# Designing a nanobody against a DUF982 protein

The target is a DUF982 domain-containing protein from Mesorhizobium: MQDKRFDMPVSVALGRSGNTIYKVERVAQAADVLLNRWPAVTGKSHVAARRACLAVLDGIKEASVARAAFVKAAADADILREDDYGRG

The starting nanobody, numbered sequentially along its chain, is: DVQLQASGGGSVQAGGSLRLSCVASQNISSFIVMGWYRQVPGSQRERVALIYGDLTSYAGSVEGRFTISRDNAKNSIYLQMNNLKPEDSAVYYCRALDSNDYWGQGTQVTVSS

The two are predicted to dock like this:
Amino acid sequence: MQDKRFDMPVSVALGRSGNTIYKVERVAQAADVLLNRWPAVTGKSHVAARRACLAVLDGIKEASVARAAFVKAAADADILREDDYGRG
Amino acid sequence: DVQLQASGGGSVQAGGSLRLSCVASQNISSFIVMGWYRQVPGSQRERVALIYGDLTSYAGSVEGRFTISRDNAKNSIYLQMNNLKPEDSAVYYCRALDSNDYWGQGTQVTVSS
Repeated sequence: MQDKRFDMPVSVALGRSGNTIYKVERVAQAADVLLNRWPAVTGKSHVAARRACLAVLDGIKEASVARAAFVKAAADADILREDDYGRG
Repeated sequence: DVQLQASGGGSVQAGGSLRLSCVASQNISSFIVMGWYRQVPGSQRERVALIYGDLTSYAGSVEGRFTISRDNAKNSIYLQMNNLKPEDSAVYYCRALDSNDYWGQGTQVTVSS
């Protein structure tokens, strides 16, 4: 397993009212969020993001593949937030 | 303290089967990913199989012959190895990932031609 970092963090709003912001920086962290912290309703993009994270942890794909899939899943779940990375 | 206890290795003729077990000292539902790796002397450890929730992944060389599974009640993962070949001979290690990365001790698999 290869726990790679994202080139840019992804911020997601979690919790019942969406008041907890998680800054996701690593593929294993994204995998955990997708598996254990995701909103109840899931779809194709959530499944795709879980598969992408596994492929990166497997050493088959680059972290950017998991990041792109995670961003899409978060956007589709309406939990994606602007990443406050200070400079970009 | 997470401990992973791998067992089930042994000697078998080519074409035979073995089943490896890995018992964890904590509930395996707390791990993000678990899996099996193998190593022959002088080589790097190579990924054999991973399990992540209900998803599994395999090395191409073992796909169709090996099956990873989990049993939360027994706190274990397994590797069923069918149609074994001499090139499957290696020390097999189980691995688990949560916020930390844990390795079990190896179990030797030897396949005679």

Every structure and outcome here comes from a model's prediction, not from an experiment.

1. We begin with D54L in the nanobody's CDR2, and predicted binding is greatly reduced. Aspartate forms a salt bridge with target R50, whereas the leucine design cannot be placed reliably on the target. Losing that charge pair is a likely cause, and we keep the starting sequence.

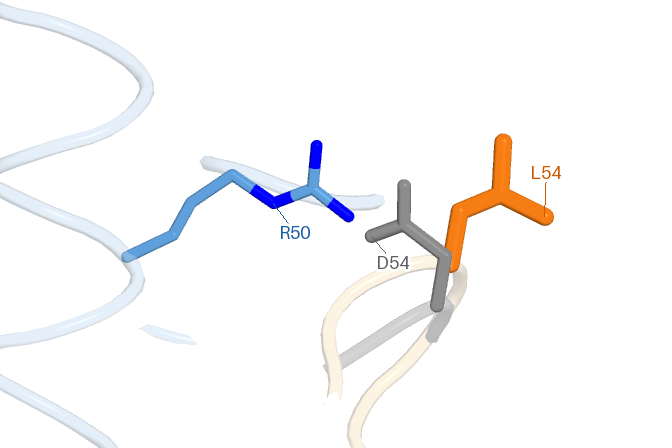
D54L beside target R50, with the old side chain gray, the new one orange and the target blue. Here and below, any dashes link polar atoms that lie close in one sampled model; some don't hold up in repeat predictions, and the text doesn't count them.

2. S57R, also in CDR2, comes out ahead in the prediction. Serine touches target L54 and hydrogen-bonds to target D58. Arginine lies against both and forms a salt bridge with D58, so its reach and charge probably explain the gain. This becomes the best design so far.

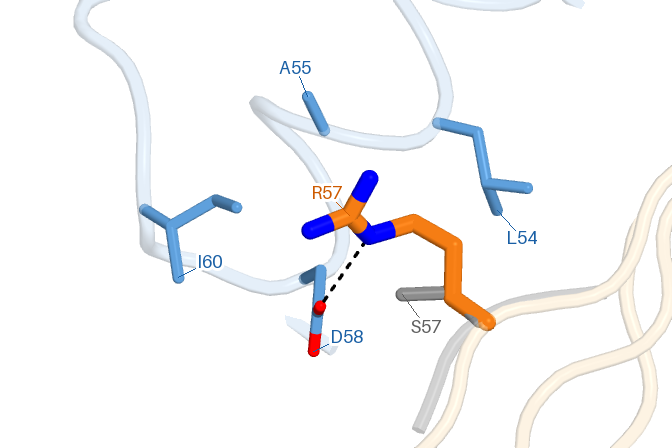
S57R with target L54, A55, D58 and I60.

3. Reversing that charge with R57E is predicted to diminish binding sharply. No dependable binding mode emerges. In this setting, glutamate may be repelled by target D58, which arginine attracts. R57 stays.

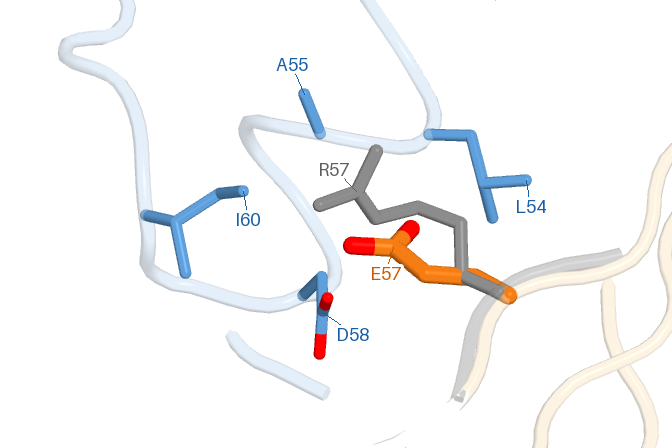
R57E, overlaid on the earlier pose, near target L54 and D58.

4. Next come L55P and T56S in CDR2, which rank far worse. Binder L55 rests against target R50 and R51, while T56 has no lasting contact. The new complex is too uncertain to read. Proline may distort the loop, but the pair does not isolate its effect.

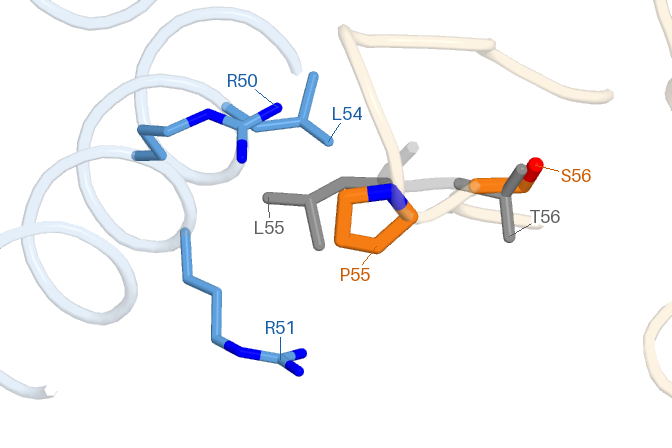
L55P and T56S, overlaid on the earlier pose, with target R50, R51 and L54.

5. With Y52M in CDR2 and D101E in CDR3, predicted binding is improved. Methionine gives up tyrosine's hydrogen bonds with target A31 and R50 but still nestles among A31, L35, R50 and L54. Binder E101 grazes target M1, where aspartate has no stable contact. A flexible nonpolar chain may suit the patch around binder position 52, though either substitution could be responsible. Both carry forward.

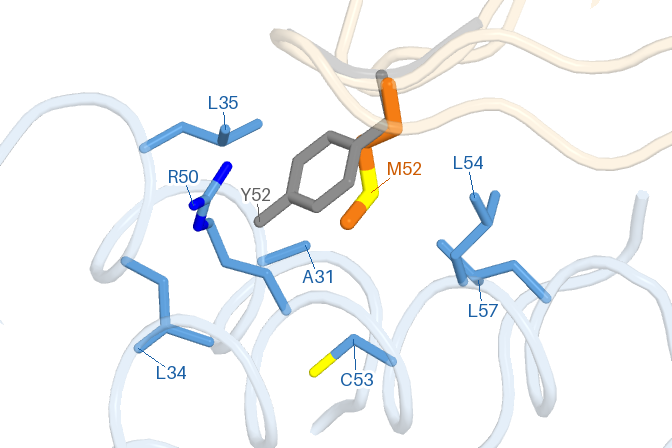
Y52M among target A31, L35, R50 and L54.

6. A design combining I32W in CDR1 with L50H, M52D and L55M in CDR2 falls far behind in the prediction. Among their contacts, the original residues meet target D32, L54, L35 and R51, respectively. The variant finds no convincing placement. Added bulk or polarity against nonpolar surface could be to blame.

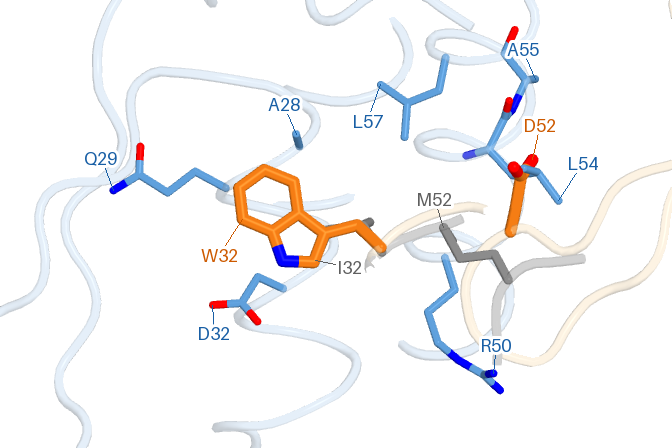
I32W and M52D, overlaid on the earlier pose, near target D32, R50 and L54.

7. Pairing I32L with S99Y in CDR3 is expected to hurt. Leucine keeps the contact with target D32 and adds A28. Tyrosine, replacing an unengaged serine, touches target A28 and Q29 and hydrogen-bonds to D32. Elsewhere, binder L55 gains target L54, but binder M52 leaves target A31 and binder Y37 loses its hydrogen bond to the backbone of target M1. Those losses may outweigh the gains.

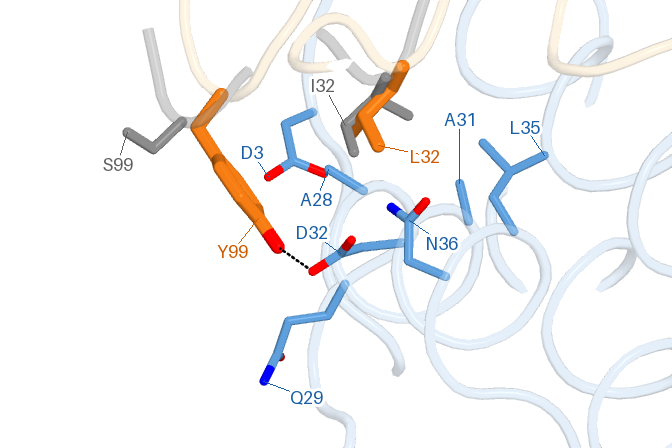
I32L and S99Y with target A28, Q29 and D32.

8. On its own, I32L ranks worse than the best design so far, which is still design 5. The side chain trades target D32 for A28 and A31. These contacts do not explain the drop.

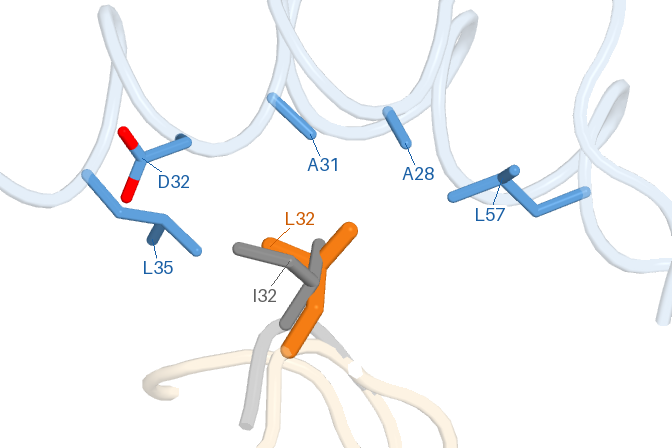
I32L near target A28, A31 and D32.

9. G53R and L55I, both in CDR2, greatly reduce predicted binding. Where glycine only brushes target L35, arginine leans on it and hydrogen-bonds to its backbone and to target N36. Isoleucine keeps target R50 and R51 and adds L54. Binder M52 loses target A31, but that hardly explains so large a setback.

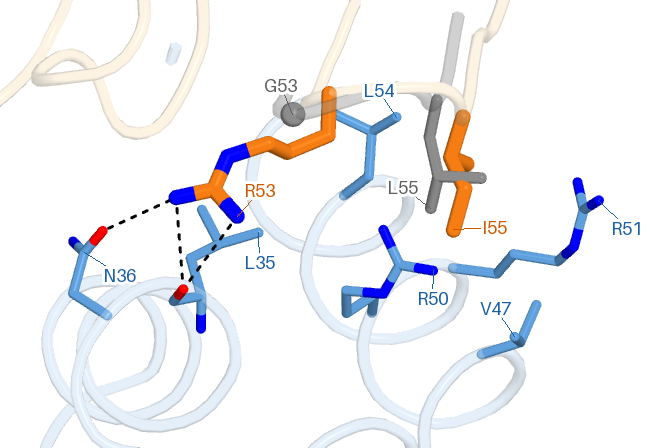
G53R and L55I with target L35, N36, R50 and R51.

10. D54N comes out behind in the prediction. Asparagine is about the size of aspartate but neutral, and the salt bridge with target R50 becomes a hydrogen bond. Together with the larger loss from leucine, this suggests that polarity preserves part of the benefit and negative charge supplies more.

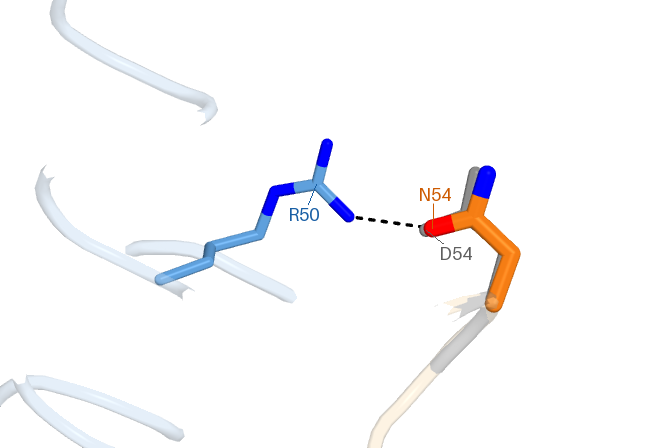
D54N beside target R50.

11. Restoring two starting residues, through M52Y and R57S, is predicted to diminish binding. Tyrosine regains its hydrogen bond to the backbone of target A31, while serine offers target D58 a hydrogen bond in place of a salt bridge. Binder E101 remains, so it apparently cannot account for all the earlier progress.

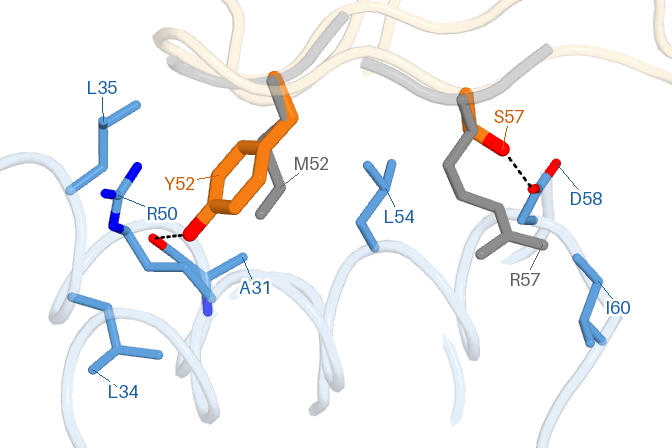
M52Y and R57S with target A31, L35, L54 and D58.

12. M52S, joined by A96L in CDR3, ranks far worse. The modelled complex is unreliable. Serine is probably too short to cover target L35 and L54 as methionine does, and leucine might crowd a spot where alanine just reaches target M1.

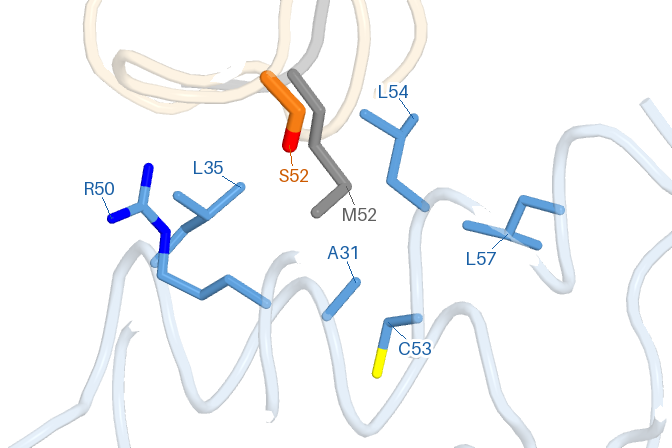
M52S, overlaid on the earlier pose, among target A31, L35, R50 and L54.

13. Together, I32V, M52Y, R57K and L97Y are expected to hurt a great deal. Valine touches target A31 instead of D32, and binder Y52 recovers its hydrogen bonds. Lysine keeps the salt bridge with target D58 without arginine's packing. In CDR3, Y97 swaps target M1 for A28, and binder V33, Y37 and L50 also let go of M1. That broad loss around M1 may matter.

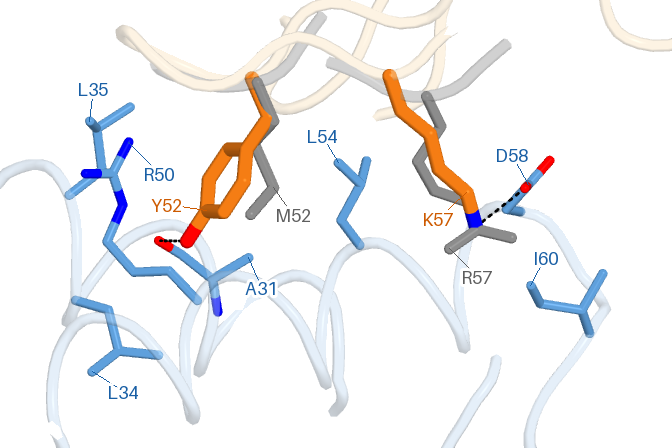
M52Y and R57K with target A31, R50, L54 and D58.

14. With L50W alone, predicted binding is sharply reduced. This CDR2 leucine fits against target M1, L54 and D58, and the tryptophan design has no well-defined position on the target. The large ring plausibly lacks room.

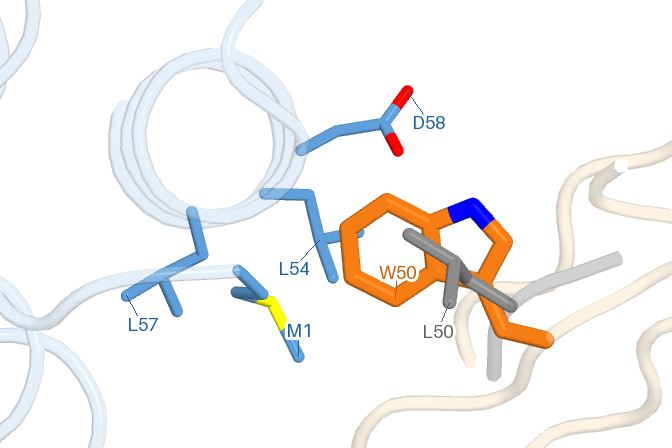
L50W, overlaid on the earlier pose, near target M1, L54, L57 and D58.

15. M52F and R57Y put two aromatic rings into CDR2 and come out far behind in the prediction. There is no trustworthy complex to inspect. Tyrosine cannot reproduce the salt bridge with target D58, and phenylalanine may fit against target L35 and L54 less readily than methionine.

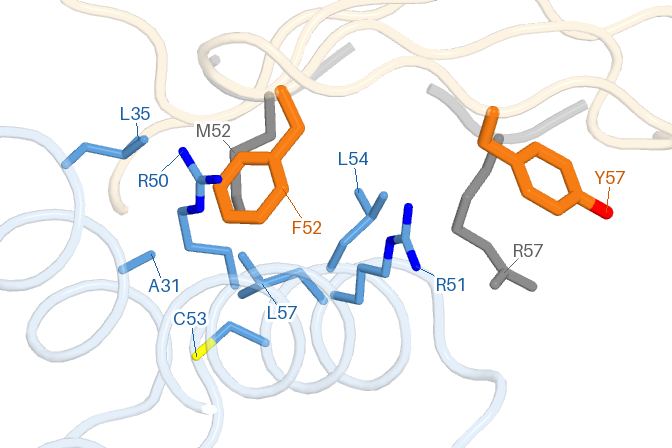
M52F and R57Y, overlaid on the earlier pose, with target L35, R50, R51 and L54.

16. Now I32L, R57E, L97F and S99Y arrive together, and they are predicted to boost binding. Glutamate forms a salt bridge with target R51, replacing arginine's bridge to D58. Phenylalanine retains target M1 and L57, and binder L32, F97 and Y99 all gain target A28. Binder E101 takes over from Y37 and R95 in hydrogen-bonding to the backbone of target M1. Three of these substitutions appear in earlier setbacks, so context seems decisive, perhaps through the cluster around A28. All four carry forward.

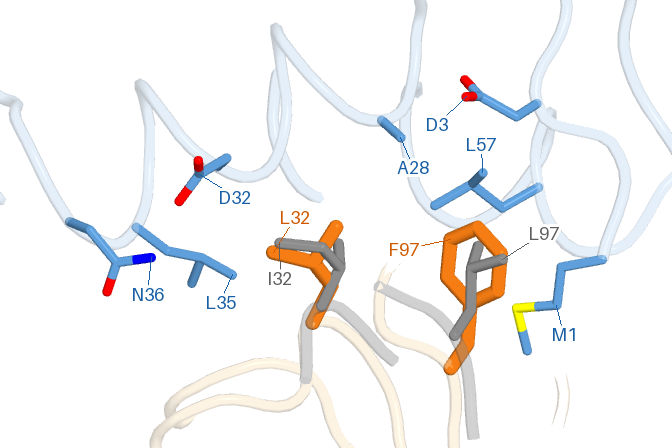
I32L and L97F with target M1, A28, D32 and L57.

17. R95K and N100K in CDR3 rank better, giving a new best design so far. Lysine at 95 touches target M1 just as arginine does, and position 100 makes no persistent contact before or after. The contacts leave this gain unexplained.

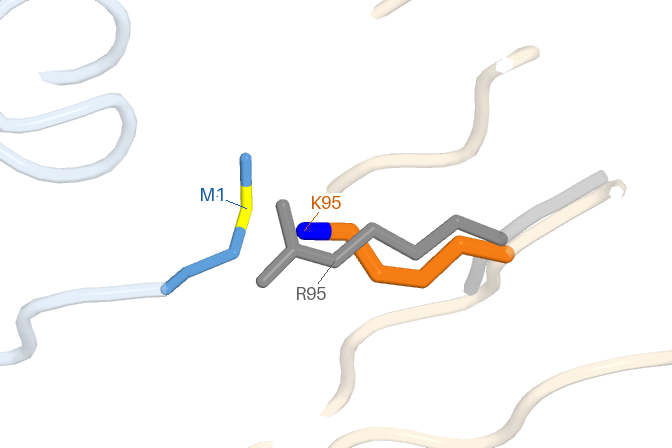
R95K beside target M1.

18. With L32T and Y99S, predicted binding is greatly reduced. Threonine only skims the target, giving up leucine's contacts with A28 and D32. Serine loses tyrosine's packing against target A28 and Q29 and its hydrogen bond to D32. Binder F97 also leaves A28, which suggests that these three binder positions support one another.

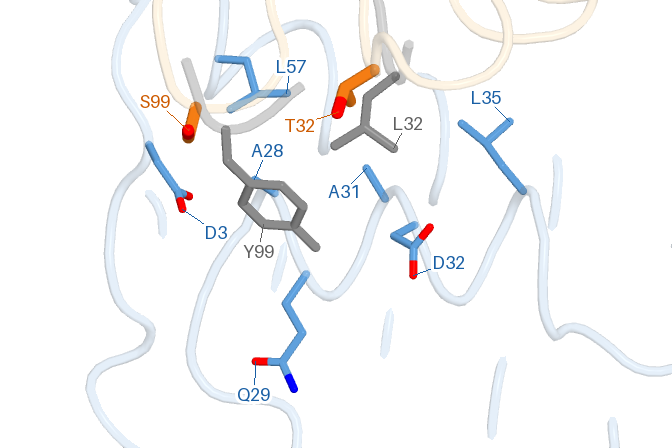
L32T and Y99S with target A28, Q29 and D32.

Design 17 is the best overall. It ranks far better than the start, has a confidently predicted interface, and carries I32L, Y52M, S57E, R95K, L97F, S99Y, N100K and D101E.

Its sequence is: DVQLQASGGGSVQAGGSLRLSCVASQNISSFLVMGWYRQVPGSQRERVALIMGDLTEYAGSVEGRFTISRDNAKNSIYLQMNNLKPEDSAVYYCKAFDYKEYWGQGTQVTVSS

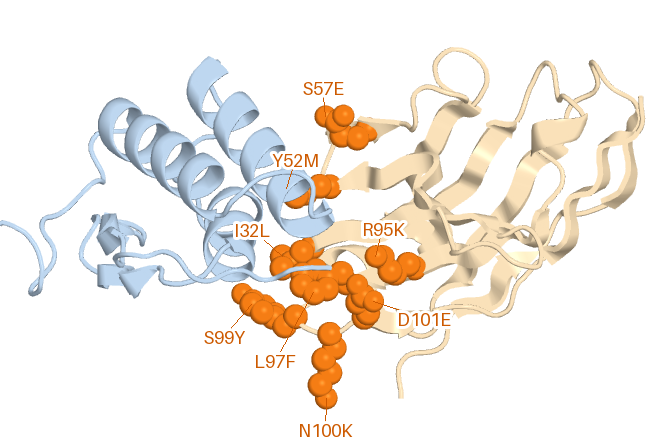
The final complex, with the target pale blue, the binder pale orange and the substituted side chains as orange spheres.

So what does this target want? In the binder's CDR2, the predictions favor medium-sized nonpolar side chains: leucine at 50 against target M1, L54 and D58, methionine at 52 against target L35, R50 and L54, and leucine at 55 along target R50 and R51. Around them sit complementary charges, with binder D54 facing target R50 and the framework's R47 facing target D58. Binder position 57 does well with a salt bridge, from arginine to target D58 or, given suitable accompanying substitutions, from glutamate to target R51.

In CDR1 and CDR3, the predictions favor leucine at 32 and aromatic rings at 97 and 99, gathered as a group around target A28, while binder K95, F97 and E101 engage target M1.

They disfavor removing the charge at binder position 54, placing tryptophan at 50, and shrinking 32 and 99 together. Proline at 55 and serine or aspartate at 52 also look risky, though they appear only in combinations. Extra contacts alone do not ensure a better prediction, so each substitution needs judging alongside its neighbors.